# Side-chain changes in a minibinder against a DUF2294 family protein

The target was a DUF2294 family protein from Chloroflexota.

Target sequence: MAQLQIVYLLRPGTQEQWRRLYQEVAESRREQFEESCRHMGITQVQVRLVQMLHSDLMLMTLHTREPQKTLQELASAERPFERWLRAQLQGLLGWNVQDVVTGLLDSQGDLIFTWSPKM

Starting binder sequence: SLALREAKREFVDRLAAELRVRNGRLTEDEARSIAASVHNQAVAILRARGNLTPASIRAFRDQFIEQLRS

Here is the predicted structure of the unmutated complex.
């Protein structure tokens, strides 16, 4: 089982918007989210906010048995739910989400990196 | 390349220190792990844009730290 850790910086003042998005994905869009994860080979998603003074860090850990497949699917994810989720994340994050995924896939050198804070 | 390895070390050292100033609950190991992940993402982004150099890595680090300070 591999872990892909992606670090994002939330734009200042978007913590409430992120909380609402997280709840929508976990509740009203849960089935769409779970189907997307199954398609991509993702078995677990963990999200941790690390408080900074003004902008929080979002640590997203994706558990997958097939990390190269997962990155390929994330890079090519154009199903309606995935387009919707990417647009929501782009409004909250300081980086282009797709650029991070594409760059990780293209790197090939260290496709698996792990950050494992105690829960 | 040697220059990129040194740029990575500087990136990780500087960003880990900045993270711990802003969140004192982070251990040294946690802060360095987060900083290493950010560095790897910076490399990925800069490579995809055709602009991966020690200077652009340093600029990315400085921009990230500026956003943390704002």
């Amino acid at each position: 089982m591999a872990q892909l850790q992606i670090v994002y910086l939330l734009r200042p003042g978007t913590q409430e918007q992120w909380r609402r998005l997280y709840q929508e994905v976990a509740e009203s869009r849960r089935e769409q989210f779970e189907e997307s994860c199954r398609h991509m080979g993702i078995t677990q998603v963990q999200v941790r906010l690390v408080q900074m003074l003004h902008s929080d860090l979002m640590l997203m850990t994706l558990h997958t048995r097939e990390p190269q497949k997962t990155l390929q699917e994330l890079a090519s994810a154009e199903r309606p739910f995935e387009r919707w989720l990417r647009a929501q994340l782009q409004g909250l994050l300081g980086w282009n989400v797709q650029d991070v995924v594409t760059g990780l896939l293209d790197s090939q050198g260290d496709l698996i990196f792990t950050w494992s804070p105690k829960m | 390349s040697l220059a990129l390895r040194e740029a990575k070390r500087e990136f990780v050292d500087r960003l880990a220190a900045e993270l711990r100033v802003r969140n004192g609950r982070l251990t040294e190991d946690e802060a360095r792990s987060i900083a290493a992940s950010v560095h790897n993402q910076a490399v990925a982004i800069l490579r995809a844009r055709g602009n991966l150099t020690p200077a652009s890595i340093r600029a990315f680090r400085d921009q990230f730290i500026e956003q943390l300070r704002s």

All structures were predicted, and every binding outcome was computed from them rather than measured.

## The nonpolar core and its borders

Trial 1 made the change I34L in binder helix 2, where Ile34 lay against target Val7 and Leu59. The variant was predicted to bind more loosely than the starting design. Leucine kept the contact with Leu59 but lost Val7, suggesting that isoleucine's branching better fitted these strand residues.

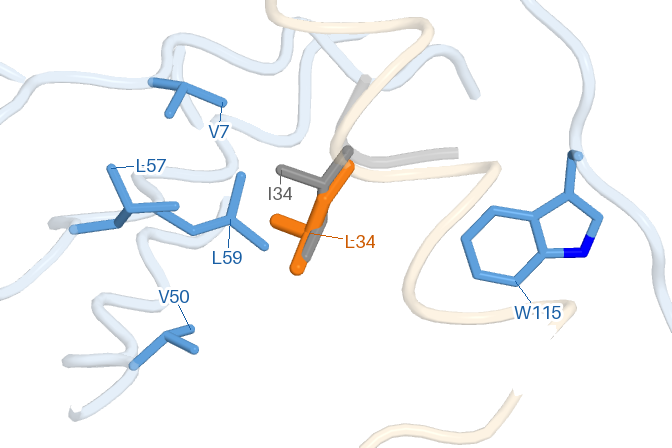
I34L near target Val7 and Leu59, with the old side chain in gray, the new one in orange and target residues in blue. Throughout, dashed lines are the polar contacts of just the one model drawn; the text goes by what most predictions agree on, which may be fewer bonds.

Trial 2 introduced F64V in helix 3, replacing a ring that touched target Leu9, Leu57 and Trp95. Incorporating it was predicted to reduce affinity. Valine only grazed Trp95 and was probably too short to span this nonpolar patch.

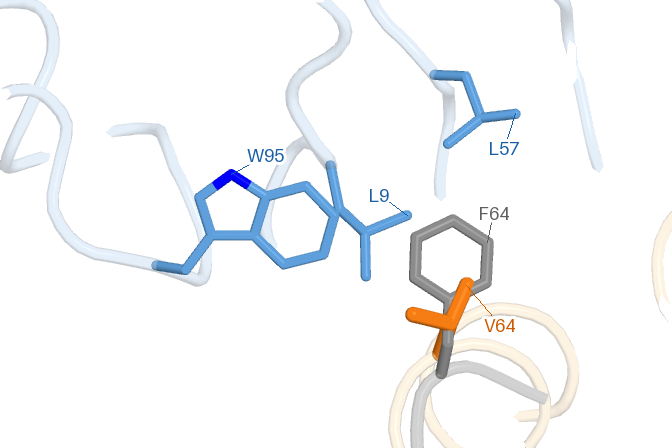
F64V beside target Leu9, Leu57 and Trp95.

Trial 3 combined Q41V+I45F in helix 2. Both original residues contacted target Trp95 and Val100, and the glutamine also met target Ile6 and Val7, hydrogen-bonding to the latter's backbone. Predicted binding moved sharply downward. No reliable pose emerged, but valine cannot form that hydrogen bond, and phenylalanine may have crowded the site.

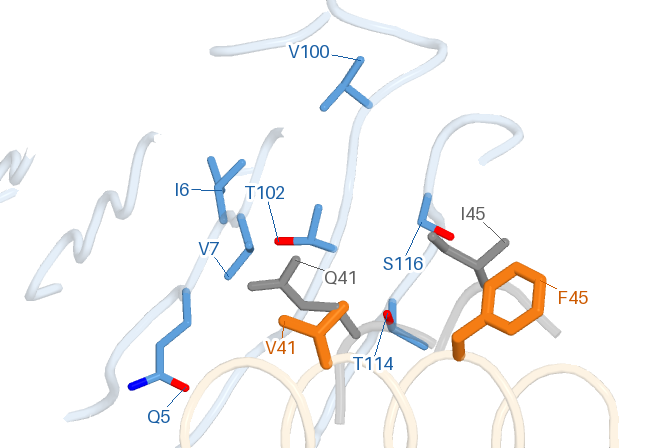
Q41V+I45F with target Ile6, Val7 and Val100.

Trial 4 applied S33L+N40K+Q41M+R49K along helix 2. Apart from binder Gln41, these positions were peripheral: Ser33 brushed target Gln5 and Trp115, while Asn40 and Arg49 had no steady partner. The computed verdict was reduced binding. Binder Lys40 reached target Leu111, and Leu33 and Lys49 made only glancing contacts. Met41 lost target Val100 and the backbone hydrogen bond, and binder Ile34 lost target Val7, losses that plausibly outweighed the gain.

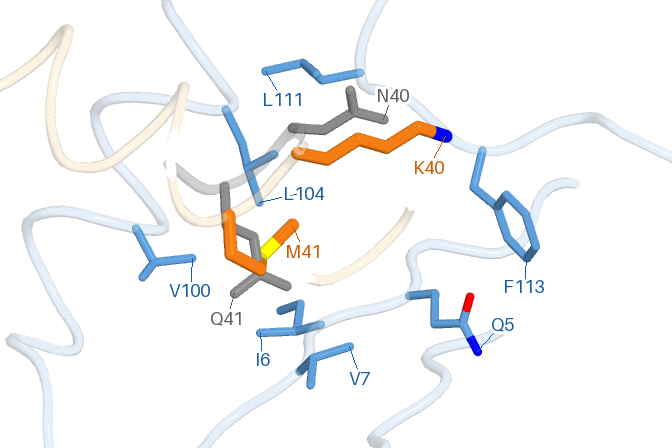
Q41M+N40K with target Ile6, Val7, Val100 and Leu111.

Trial 5 tested S37R+Q41M+L68F+S70Q. Besides binder Gln41, it replaced Ser37, hydrogen-bonded to target Gln5; Leu68, resting on target Met52; and Ser70, which skimmed target His54. The binder was predicted to be far looser than the best design so far. It could not be placed with confidence, perhaps because the hydrogen-bonding residues at 37 and 41 were replaced together.

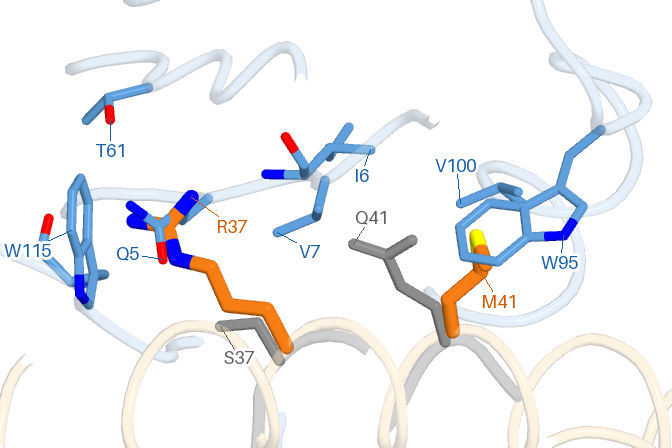
Q41M+S37R near target Gln5, Val7 and Trp95, with the variant laid onto the earlier design's pose.

Trial 6, V38I+Q41Y, enlarged binder residues that both lay against target Val7. Incorporating the pair was predicted to reduce affinity greatly. The pose was uncertain, so crowding against the target strand remained only a possible explanation.

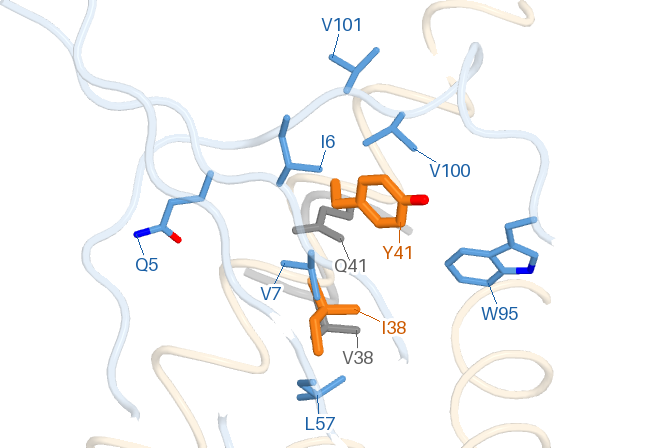
V38I+Q41Y with target Ile6, Val7 and Trp95.

## The target's Met52 loop and the flanks of the core

Trial 7 made R22V+N23T+I34L+N40V. Binder Arg22 leaned on target Leu53, Asn23 hydrogen-bonded to the backbone of target Gln51, Ile34 met target Val7 and Leu59, and Asn40 lacked a steady contact. The direction of predicted binding was steeply downward. No dependable pose was available to explain this, although I34L had already been unfavorable alone.

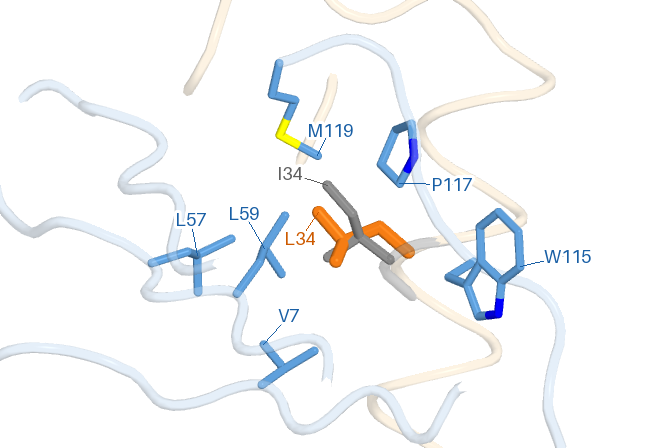
I34L with target Val7, Leu57 and Leu59.

In trial 8, A44E+L68Q replaced an alanine lying against target Gly103 and Leu104 and the leucine on target Met52. The computed verdict was greatly reduced binding. The binder found no well-defined position. Glutamate may have been too large so close to the target helix, and glutamine too polar for the methionine.

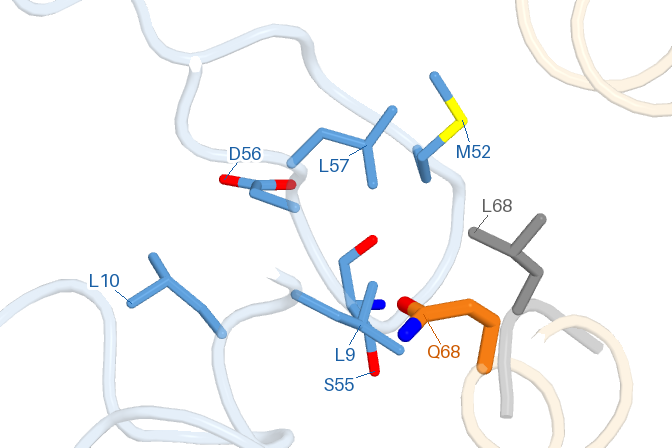
L68Q near target Leu9, Met52 and Leu57, with the variant laid onto the earlier design's pose.

Trial 9 introduced E30F+Q41E+F64W+L68D. Binder Glu30 grazed target Arg48, Gln41 bonded to target Val7, Phe64 covered the patch around target Leu57, and Leu68 touched target Met52. Binding was predicted to be much looser than for the best design so far. The new contacts could not be assigned, but burying acidic groups at positions 41 and 68 would likely be costly.

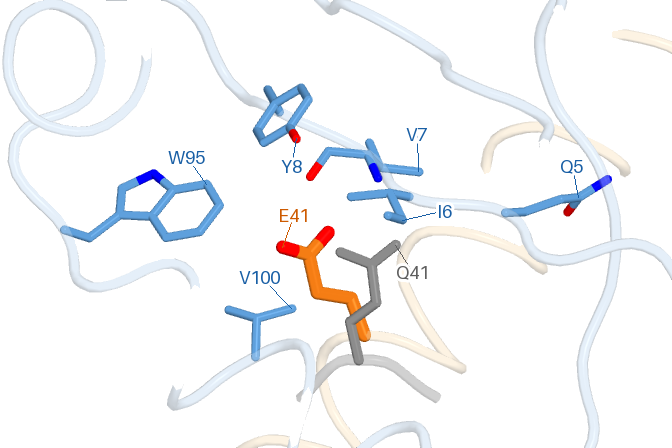
Q41E with target Ile6, Val7, Trp95 and Val100.

Trial 10 made the single change R22Q in helix 1, where arginine rested on target Leu53. Incorporating it was predicted to boost affinity, and it was carried forward. Gln22 kept that contact, added target Met52 and hydrogen-bonded to the Leu53 backbone. The shorter, neutral side chain apparently suited the exposed backbone of this loop.

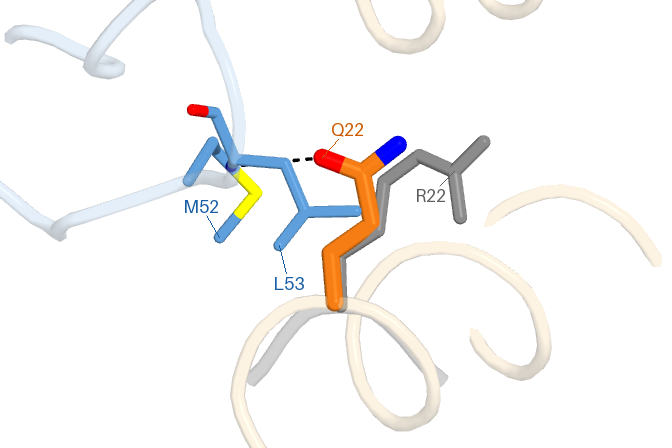
R22Q beside target Met52 and Leu53.

Trial 11 added N23L+A44S+R49D+Q67F. Binder Asn23 bonded to target Gln51, Ala44 met target Gly103 and Leu104, Arg49 brushed target Asp99, and Gln67 lay on target Leu9. Predicted binding fell steeply. With no trustworthy pose, the reasons were conjectural: leucine cannot reproduce the asparagine's hydrogen bond, and the new aspartate may have repelled Asp99.

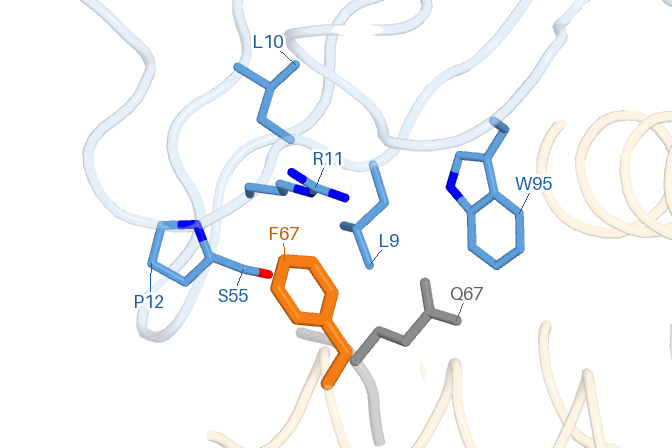
Q67F with target Leu9, Ser55 and Trp95.

## The target helix and neighboring sites

Trial 12 paired A44G+F64Y. Binder Ala44 adjoined target Gly103 and Leu104, and Phe64 at this stage touched target Leu57 and Trp95. The computed verdict was improved binding, and both changes were kept. Gly44 only skimmed target Asp99 and Gly103, while Tyr64 lay against target Leu9.

Elsewhere, binder Asn23 gained target Met52, Asn40 hydrogen-bonded to target Ser107, and Ala48 met target Asp99, whereas Gln41 lost target Ile6 and Phe60 lost target Trp95. Removing the methyl group may have let helix 2 settle differently against the target helix, but neither change was tested alone.

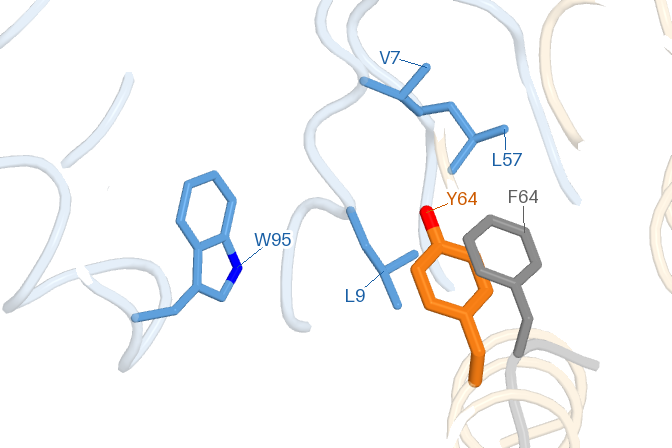
F64Y with target Val7, Leu9, Leu57 and Trp95.

Trial 13 tested S33D+S37T+Q41V+G44Y. Binder Ser33 grazed target Gln5, Ser37 hydrogen-bonded to it, Gln41 held target Val7 and Val100, and Gly44 lay near target Asp99 and Gly103. The binder was predicted to be far looser than the best design so far.

In a shifted pose, Thr37 met target Gln5 and Val7, Tyr44 reached target Ile112, Val41 scarcely touched target Val100, and Asp33 had no stable partner. Binder Asn23, Ile34 and Asn40 also lost interactions. The bulky tyrosine and the missing glutamine hydrogen bond may together have displaced the helix.

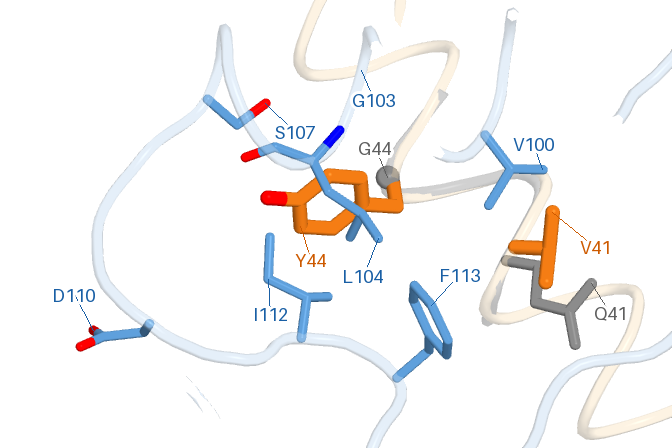
G44Y+Q41V near target Val100, Gly103 and Ile112, with the old binder laid onto the new pose.

Trial 14 made S37T+N40L+A48R+Y64F. Binder Ser37 and Asn40 hydrogen-bonded to target Gln5 and Ser107, respectively, while Ala48 touched target Asp99 and Tyr64 touched target Leu9. Incorporating the set was predicted to raise affinity, and it was carried forward.

Thr37 lay against target Gln5, Ile6 and Val7, and Leu40 against target Leu104 and Leu111. Arg48 met target Thr102 and formed a salt bridge with target Asp106. The restored Phe64 covered target Leu9, Leu57 and Trp95, and binder Phe60 regained that tryptophan. Binder Ile45 lost target Trp95 and Val100, and Asn23 lost target Met52. Nonpolar contact and charge pairing probably outweighed these losses and the forfeited hydrogen bonds, though no single change could be credited.

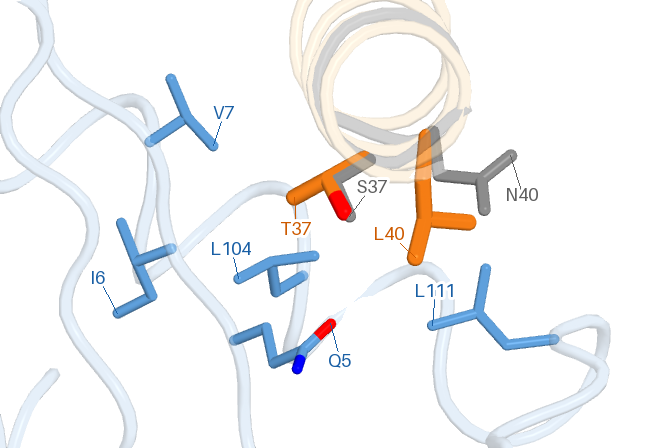
N40L+S37T near target Gln5, Val7, Leu104 and Leu111, with the old binder laid onto the new pose.

Trial 15 introduced Q22L+S33D. Binder Gln22 touched target Met52 and Leu53, bonding to the latter's backbone, and Ser33 brushed target Gln5. Predicted binding moved in neither direction appreciably, and the changes were not kept. Leu22 retained only Met52, Asp33 grazed target Trp115, and binder Leu68 gained target Leu57. Nonpolar contact may have offset the lost hydrogen bond.

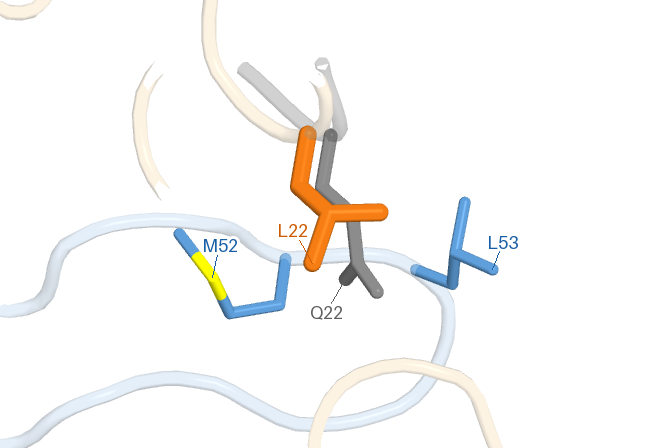
Q22L beside target Met52 and Leu53.

Trial 16 combined Q22F+Q41L+R48S+Q67M. Binder Gln22 and Gln41 bonded to the target backbone at Leu53 and Val7, Arg48 paired with target Asp106, and Gln67 lightly touched target Leu9, Ser55 and Trp95. The computed verdict was greatly reduced binding. No convincing pose was obtained, plausibly because the replacements could supply neither those backbone bonds nor the salt bridge.

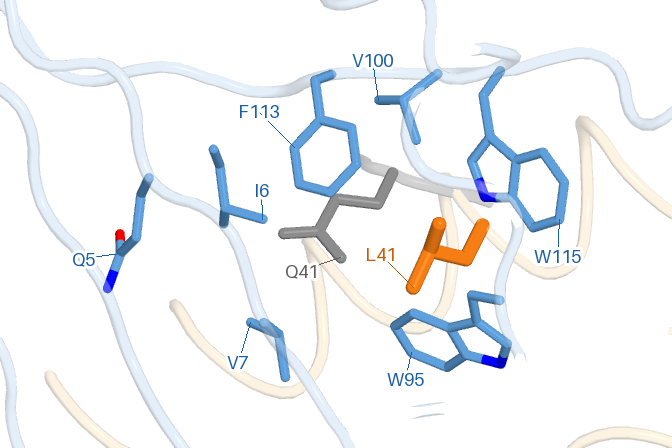
Q41L with target Ile6, Val7, Trp95 and Val100.

## The interface as a whole

The best design overall came from trial 14 and was predicted to bind far better than the start, from which it differed by R22Q+S37T+N40L+A44G+A48R.

Final binder sequence: SLALREAKREFVDRLAAELRVQNGRLTEDEARSIAATVHLQAVGILRRRGNLTPASIRAFRDQFIEQLRS

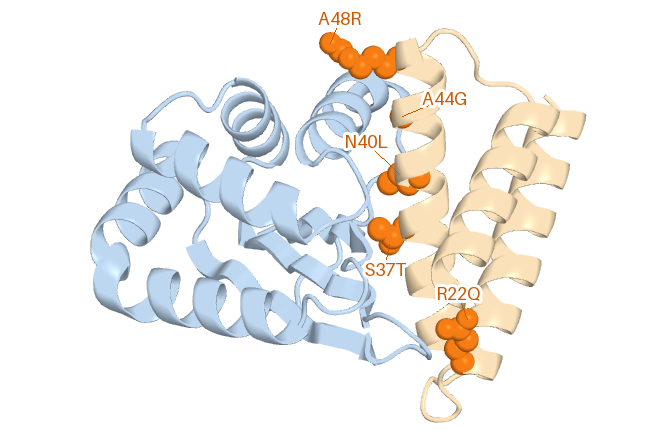
The final complex, with the target in pale blue, the binder in pale orange and side chains that differ from the start as orange spheres.

The predictions favored a nonpolar core on the target's strands and Trp95, supplied by binder Ile34, Val38, Phe60 and an aromatic ring at 64, with threonine alongside at 37. They also favored amides that reached the target backbone: binder Gln41 at target Val7, Asn23 at target Gln51 and Gln22 at target Leu53, although leucine appeared tolerable at 22. Binder Leu19, Leu26 and Leu68 covered target Val50 and Met52. Along the target helix, the preferred combination was leucine at 40, a very small residue at 44, and arginines at 47 and 48 facing target Asp110 and Asp106, respectively.

The predictions disfavored leucine at 34 and valine at 64, each tested alone. Every variant that replaced binder Gln41, Asn23 or Leu68, or put anything larger than alanine at 44, also fared worse, although those changes always came with others.